Designing a minibinder against a mycobacterial haemophore domain

The target was a haemophore haem-binding domain-containing protein from Mycobacteriaceae, and the sequence used may be one domain of it. Its site was built mainly from helices and their adjoining loops, with nonpolar side chains lying among polar and charged ones.

Target sequence: MSAVAVVVPVSAAAEPHDCSSVDKARQQIQQMTYTQGQSASQVGATRNRAIAEVLRNAAAGTTDDLVRTRATDAAAAADQYADQLSAVTSVTEILPSQNDAMVRAVNAMATLEQICPIVQPQEVPEPQEVPPPS

Starting binder, 63 residues: QPSLRGIYSERALSYLVDNLAEMLEVGEERGEGLADVIAERARNDPALRELFERALRRLRERQ

Predicted structure:
Amino acid sequence: MSAVAVVVPVSAAAEPHDCSSVDKARQQIQQMTYTQGQSASQVGATRNRAIAEVLRNAAAGTTDDLVRTRATDAAAAADQYADQLSAVTSVTEILPSQNDAMVRAVNAMATLEQICPIVQPQEVPEPQEVPPPS
Amino acid sequence: QPSLRGIYSERALSYLVDNLAEMLEVGEERGEGLADVIAERARNDPALRELFERALRRLRERQ
């Protein structure tokens, strides 16, 4: 039994992963608004706990094992970042280069994006301005 | 000092930019001085400066 034919899809190989639940989670995250009345670090913590819950729901909503694992890891990283932000006692502790949980959360989000990429917005092509003739 | 340069895709950085933008908005409303702290550090950290500029741009776009 040999399979020699190689067909390479040229268009954005929407890889075989089922990203529908992650795509919905991203829409929910885009619609989040912060709650007034909190400090900067507390808003960051609240936002990241909400992101973690949305990502856990996405993980529960897929039958794709890799998508579930990556979304679960991203949710855990967002929760750890929220834990760190909740413990902040000085605004200097929020600085991105000094916050290891922030780096781990960004890495986990990037790892999820490797298999569920954020597709360029929309099927509606951006209106392309034709360059003026020279 | 480690920097945020270079190894992240533009989309992964959007997560960080959005988080920072919301924290900056609240920090300004509350007078916490977060923007000043970041601006001071960004003078000698080009990666942090880029992140800060992106976050400020994101805030302006939300207005």
């Amino acid at each position: 039994m040999s399979a020699v034919a190689v067909v390479v899809p040229v268009s954005a190989a929407a890889e075989p992963h089922d990203c529908s639940s992650v795509d919905k989670a991203r829409q929910q995250i885009q619609q989040m608004t912060y709650t007034q009345g909190q400090s900067a670090s507390q808003v960051g913590a609240t936002r990241n706990r909400a992101i973690a819950e949305v990502l856990r729901n996405a993980a529960a909503g897929t039958t794709d094992d890799l998508v579930r694992t990556r979304a679960t890891d991203a949710a855990a990283a967002a929760d750890q970042y929220a834990d760190q932000l909740s413990a902040v006692t000085s605004v200097t502790e929020i600085l991105p280069s000094q916050n290891d949980a922030m780096v781990r959360a960004v890495n986990a989000m990037a790892t999820l994006e490797q298999i569920c990429p954020i597709v360029q917005p929309q099927e509606v092509p951006e209106p392309q301005e034709v360059p003026p003739p020279s | 000092q480690p920097s945020l340069r270079g190894i992240y895709s533009e989309r992964a950085l959007s997560y960080l930019v959005d988080n920072l933008a919301e924290m900056l908005e609240v920090g300004e409303e509350r007078g916490e001085g977060l923007a000043d702290v970041i601006a001071e550090r960004a003078r000698n950290d080009p990666a942090l400066r880029e992140l800060f500029e992106r976050a400020l741009r994101r805030l302006r776009e939300r207005q």

All structures and changes in binding described here were computed from a model, and none was measured.

The binder met the site chiefly through its first helix, with further contacts from its loops and its second and third helices. Each mutant was made from the baseline, the best design up to that point, and compared with it. Target residues are labelled as such below; all others belong to the binder.

1. S3T left predicted binding essentially unchanged. Neither serine nor threonine at this position in the opening loop made lasting contact with the target, so the extra methyl group probably had little to act on. The starting design remained the baseline.

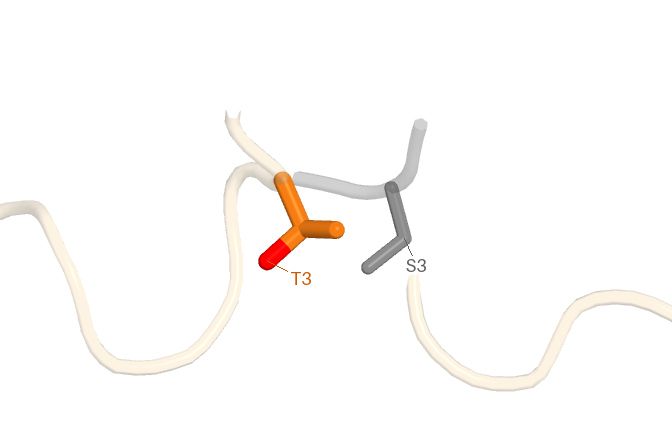
S3T is shown with the old side chain gray and the new one orange; target residues, blue in these close-ups, are too distant to appear here. Each close-up shows one of several predicted models, with close polar atoms joined by dashes; the discussion ignores those that don't recur across predictions.

2. R30I with L48F was predicted to weaken binding greatly. R30, in the first helix, had hydrogen-bonded to the backbone of target G37, while L48, in the third, had rested on target P96. Isoleucine cannot make that side-chain bond, but the mutant could not be placed reliably on the target, and neither mutation could be singled out.

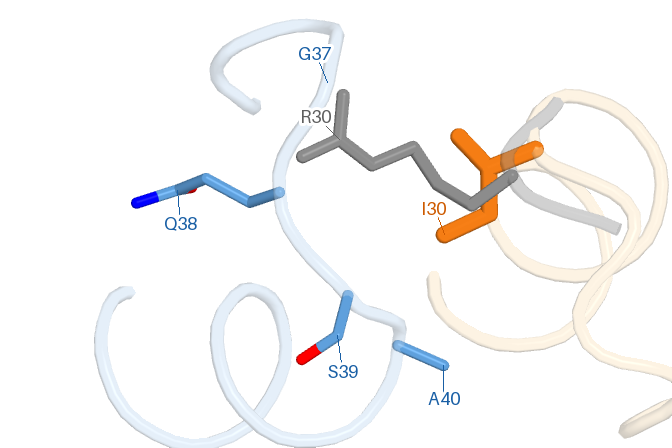
R30I is shown with target G37, Q38, S39 and A40.

3. With Y8H, predicted binding was about the same, and the baseline stayed. The loop tyrosine had lain against target V106 and N107, whereas histidine found no regular partner. A12 also lost its backbone hydrogen bond to target E113, and R11 came near the like-charged target R26. The tyrosine's packing therefore seemed dispensable.

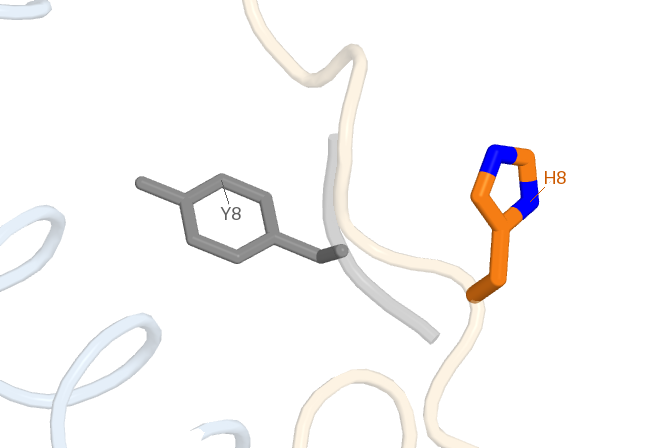
Y8H is shown with the old binder overlaid on the new pose and no target residue near enough to draw.

4. R11M made the modelled interface deteriorate sharply. The arginine, early in the first helix, had lain against target E113 and I118. Methionine instead met target R47, with the binder in a different pose. Replacing a charge with a nonpolar side chain may have favored a poorer docking arrangement.

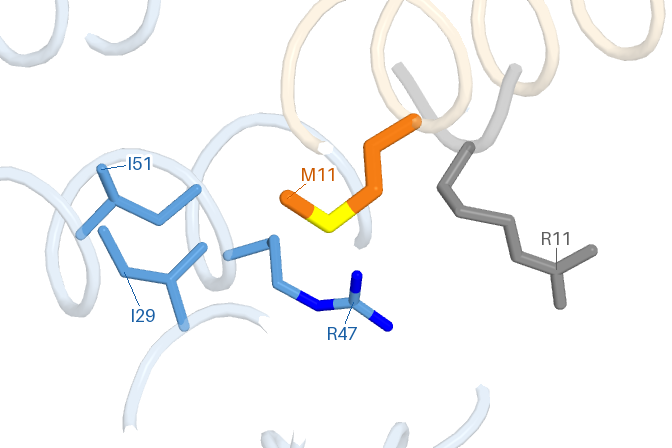
R11M is shown with target I29, R47 and I51, the old binder overlaid on the new pose.

5. N19H with R30N was expected to hurt badly. In mid-helix, N19 had hydrogen-bonded to target R47 and N48, but the bulkier histidine only grazed the latter. At position 30, the hydrogen bond moved from the backbone of target G37 to that of target Q38. Some new packing appeared elsewhere, while A12 lost its contacts. Losing the amide's bonds at 19 was a plausible cause, though not an isolated one.

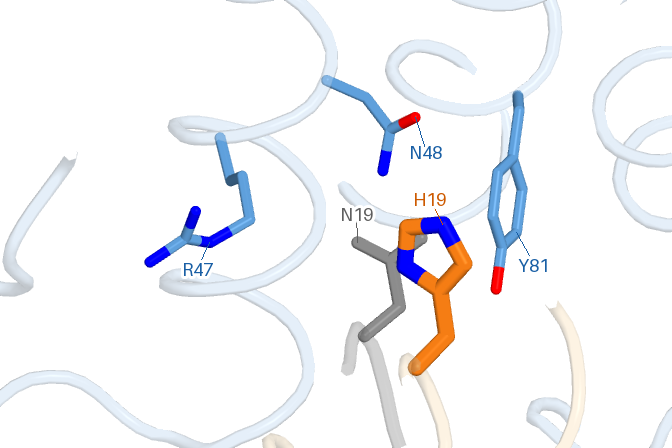
N19H is shown with target R47, N48 and Y81.

6. R11I reduced predicted binding. The pose again changed, and position 11 exchanged target E113 and I118 for target R47 and I51. As with methionine, a hydrophobic side chain here seemed to draw the helix toward another patch.

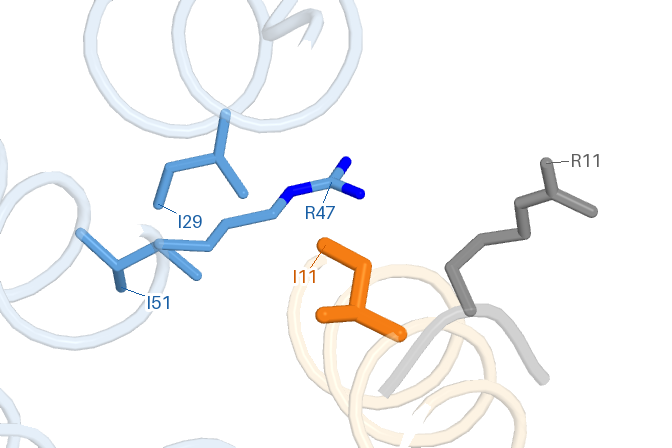
R11I is shown with target I29, R47 and I51, the old binder overlaid on the new pose.

7. P2H with E32Y, both in loops, greatly reduced predicted binding. Position 2 lost only a glancing contact with target S97. E32 had touched target S39 and V91 and hydrogen-bonded to the backbone of target A40; tyrosine kept only the serine contact, and V37 parted from target T92. A carboxylate suits a backbone NH, so its loss was the likelier cause, although neither mutation was tested alone.

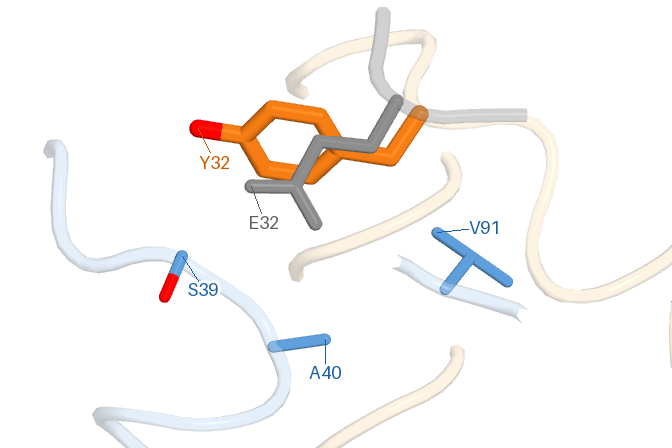
E32Y is shown with target S39, A40 and V91.

8. Y15F with L16V, both in the first helix, was predicted to weaken binding. Phenylalanine still lay against target I51, A105 and M109, but it lacked the hydroxyl that had bonded to target N48 and no longer reached target V106. Valine retained leucine's partners, target M102 and V106. The missing hydrogen bond may have mattered, as may the shorter side chain at 16.

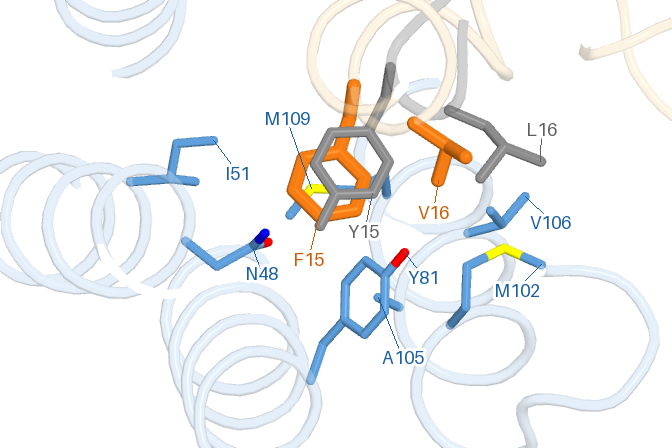
Y15F and L16V are shown with target N48, I51, M102, A105, V106 and M109.

9. V26F was expected to hurt. Late in the first helix, valine had fitted against target S39, A40 and V43. Phenylalanine kept these contacts and reached target G37, but R30 lost its hydrogen bond to that residue's backbone. The ring apparently gained its packing by crowding out a neighbor's polar interaction.

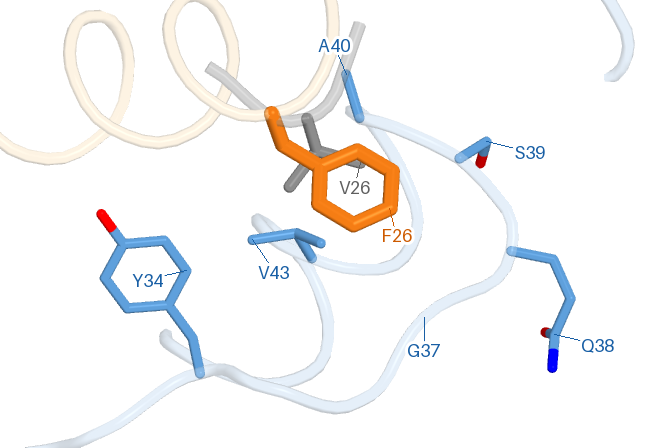
V26F is shown with target G37, S39, A40 and V43.

10. With Y8T and V26N, the modelled interface deteriorated severely. No dependable pose emerged, so the new contacts were unknown. Since Y8 had given up its packing harmlessly before, a polar amide facing target A40 and V43 was the more likely problem, but threonine could not be excluded.

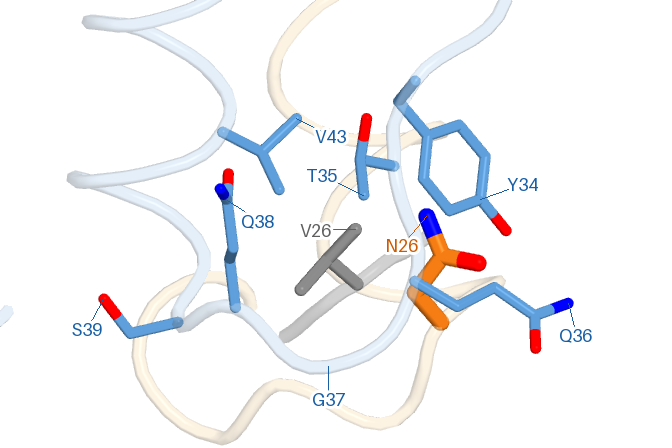
V26N is shown with target G37, S39 and V43, the mutant overlaid on the earlier pose.

11. Y15D with E22G was predicted to weaken binding greatly. Aspartate lost the tyrosine's nonpolar contacts and its bond to target N48, and merely brushed target R26. Glycine lost the salt bridge from E22 to target R47 and scarcely reached target Y34. The pose shifted, and N19 lost its bond to target R47. Both a charge facing a nonpolar patch and a flexible glycine in mid-helix could have contributed.

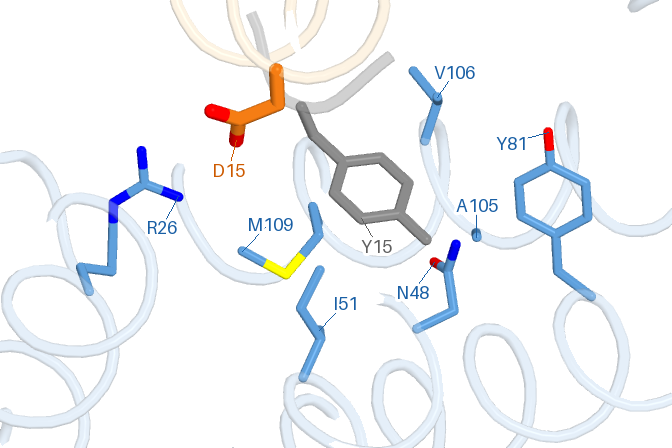
Y15D is shown with target R26, N48, I51, V106 and M109.

12. V26F with E32M greatly reduced predicted binding. The mutant had no trustworthy placement from which to read contacts. V26F alone had done less harm, which suggested an added cost from methionine, perhaps because it could not replace the glutamate's hydrogen bond to target A40.

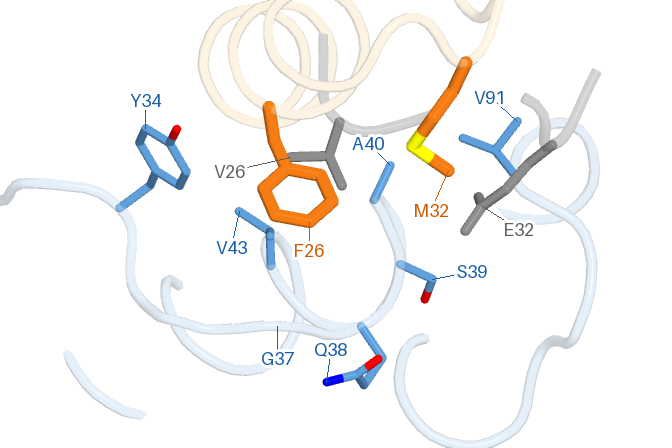
V26F and E32M are shown with target G37, S39, A40, V43 and V91.

13. R11G improved predicted binding. The arginine's packing against target E113 and I118 gave way to a hydrogen bond from the glycine backbone to target E113, and A12 gained contact with target V106 and M109. Backbone NH groups in a helix's first turn are free to bind a carboxylate, and removing the side chain probably let this turn settle closer. This mutant became the baseline.

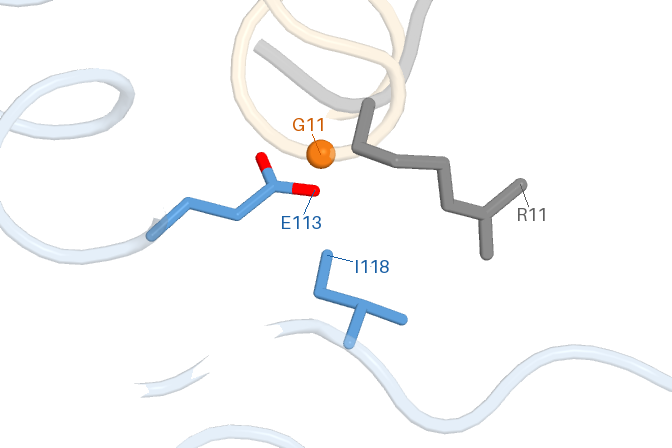
R11G is shown with target E113 and I118.

14. With V26A and I38V, the modelled interface improved. Alanine kept only target V43 among valine's partners, while R30 gained contact with target S39. In the second helix, V38 met target L95 as isoleucine had. A12 lost its newly gained packing, and L48 left target P96. Smaller side chains may have eased the fit, but the contacts did not clearly explain the gain. Both mutations joined R11G in the baseline.

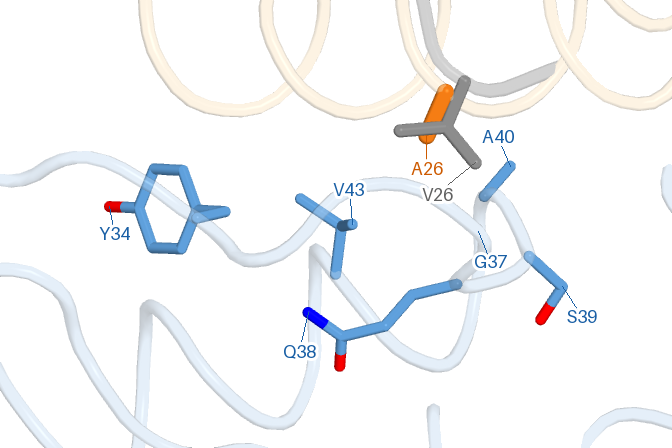
V26A is shown with target S39, A40 and V43.

15. Y15H was expected to hurt severely. Tyrosine had bonded to target N48 and nestled among target I51, A105, V106 and M109; histidine retained only the methionine contact, and the pose shifted. The smaller, more polar ring seemed unable to cover the nonpolar patch and reach the amide.

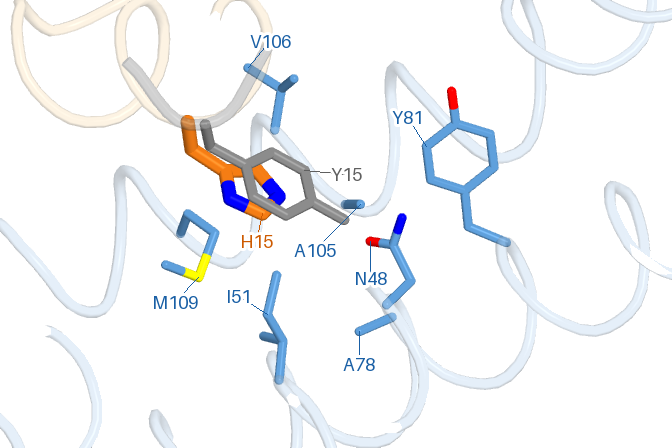
Y15H is shown with target N48, I51, A105, V106 and M109.

16. G11K was predicted to weaken binding. Lysine lay against target E113 and I118 and hydrogen-bonded to the latter's backbone, but the glycine's backbone bond to target E113 disappeared. A close backbone approach appeared to be worth more than a long side chain, even one of complementary charge.

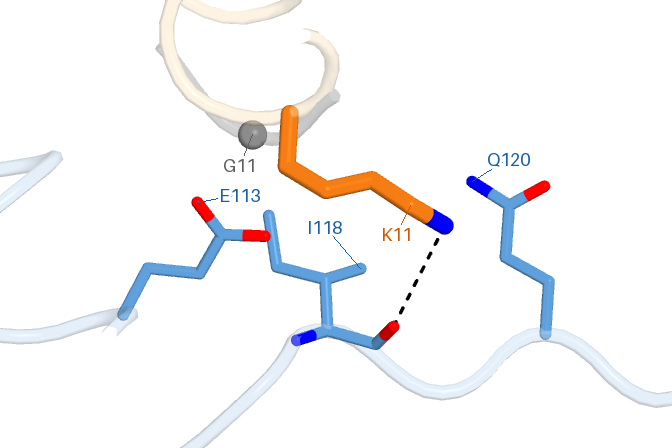
G11K is shown with target E113, I118 and Q120.

17. I7F with A12D made the modelled interface deteriorate greatly. I7, in the opening loop, had had no consistent partner, while A12 had sat against target A110. Burying a charge in that close nonpolar contact would be costly, but with paired mutations and no reliable pose, this remained an inference.

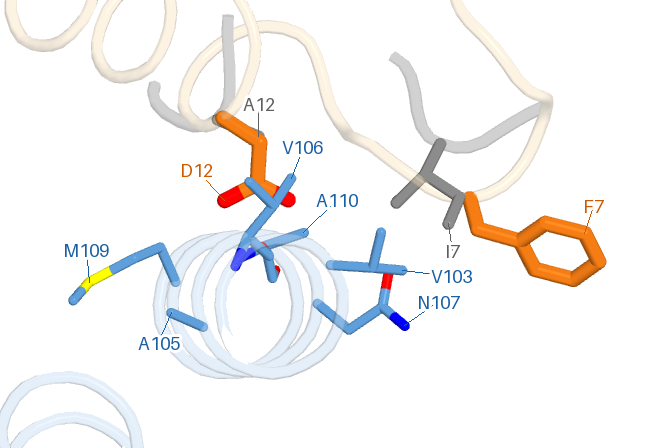
I7F and A12D are shown with target V106, N107, M109 and A110, the mutant overlaid on the earlier pose.

18. L16V with G27P reduced predicted binding. Valine kept target M102 but lost target V106, and position 27 only skimmed the target before and after. Despite new packing nearby, R30 lost its bond to target G37 and its contacts with target Q38 and S39. Proline may have distorted the first helix, although L16V could also have contributed.

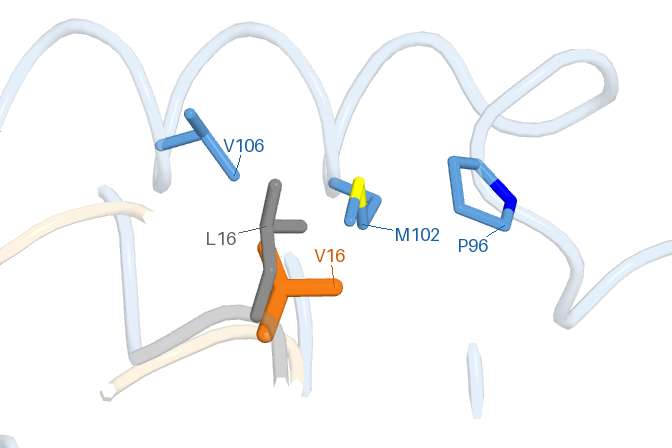
L16V is shown with target P96, M102 and V106.

The best design overall was mutant 14, which carried R11G, V26A and I38V. Its predicted binding was improved over the start, and its interface was modelled with confidence.

Final binder: QPSLRGIYSEGALSYLVDNLAEMLEAGEERGEGLADVVAERARNDPALRELFERALRRLRERQ

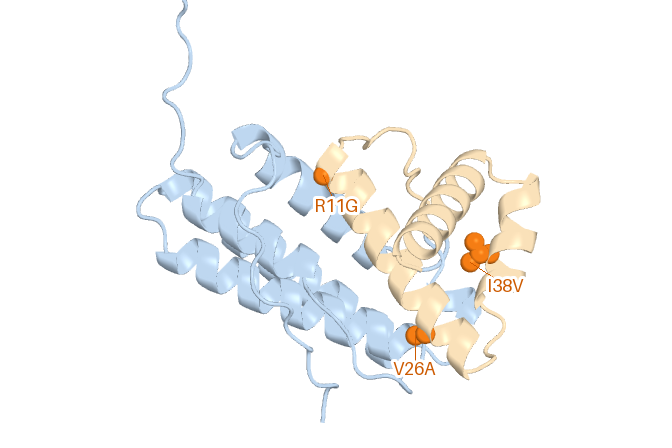
The final complex is shown with the target pale blue, the binder pale orange and the side chains that differ from the start as orange spheres.

The predictions favored a first helix anchored by Y15, whose ring covered the nonpolar patch around target I51 and M109 while its hydroxyl reached target N48. Nonpolar A12, L16 and M23 extended this packing, and L34, V37 and V38 met the stretch from target V91 to L95. Polar groups completed the interface: S9 bonded to target E113, D18 paired with target R47, N19 bonded to target R47 and N48, and R30 and E32 held the backbone of target G37 and A40, respectively. Apart from Y15, these roles rested on modelled contacts or paired mutations.

The predictions also favored glycine at 11, where the backbone bonded to target E113, and the smaller pair of alanine at 26 and valine at 38. They argued against long or hydrophobic side chains at 11, a bulky ring at 26 and replacement of the tyrosine at 15. Less directly, they disfavored a negative charge at 12, proline at 27 and substitutions that disturbed the hydrogen bonds at 19, 30 and 32.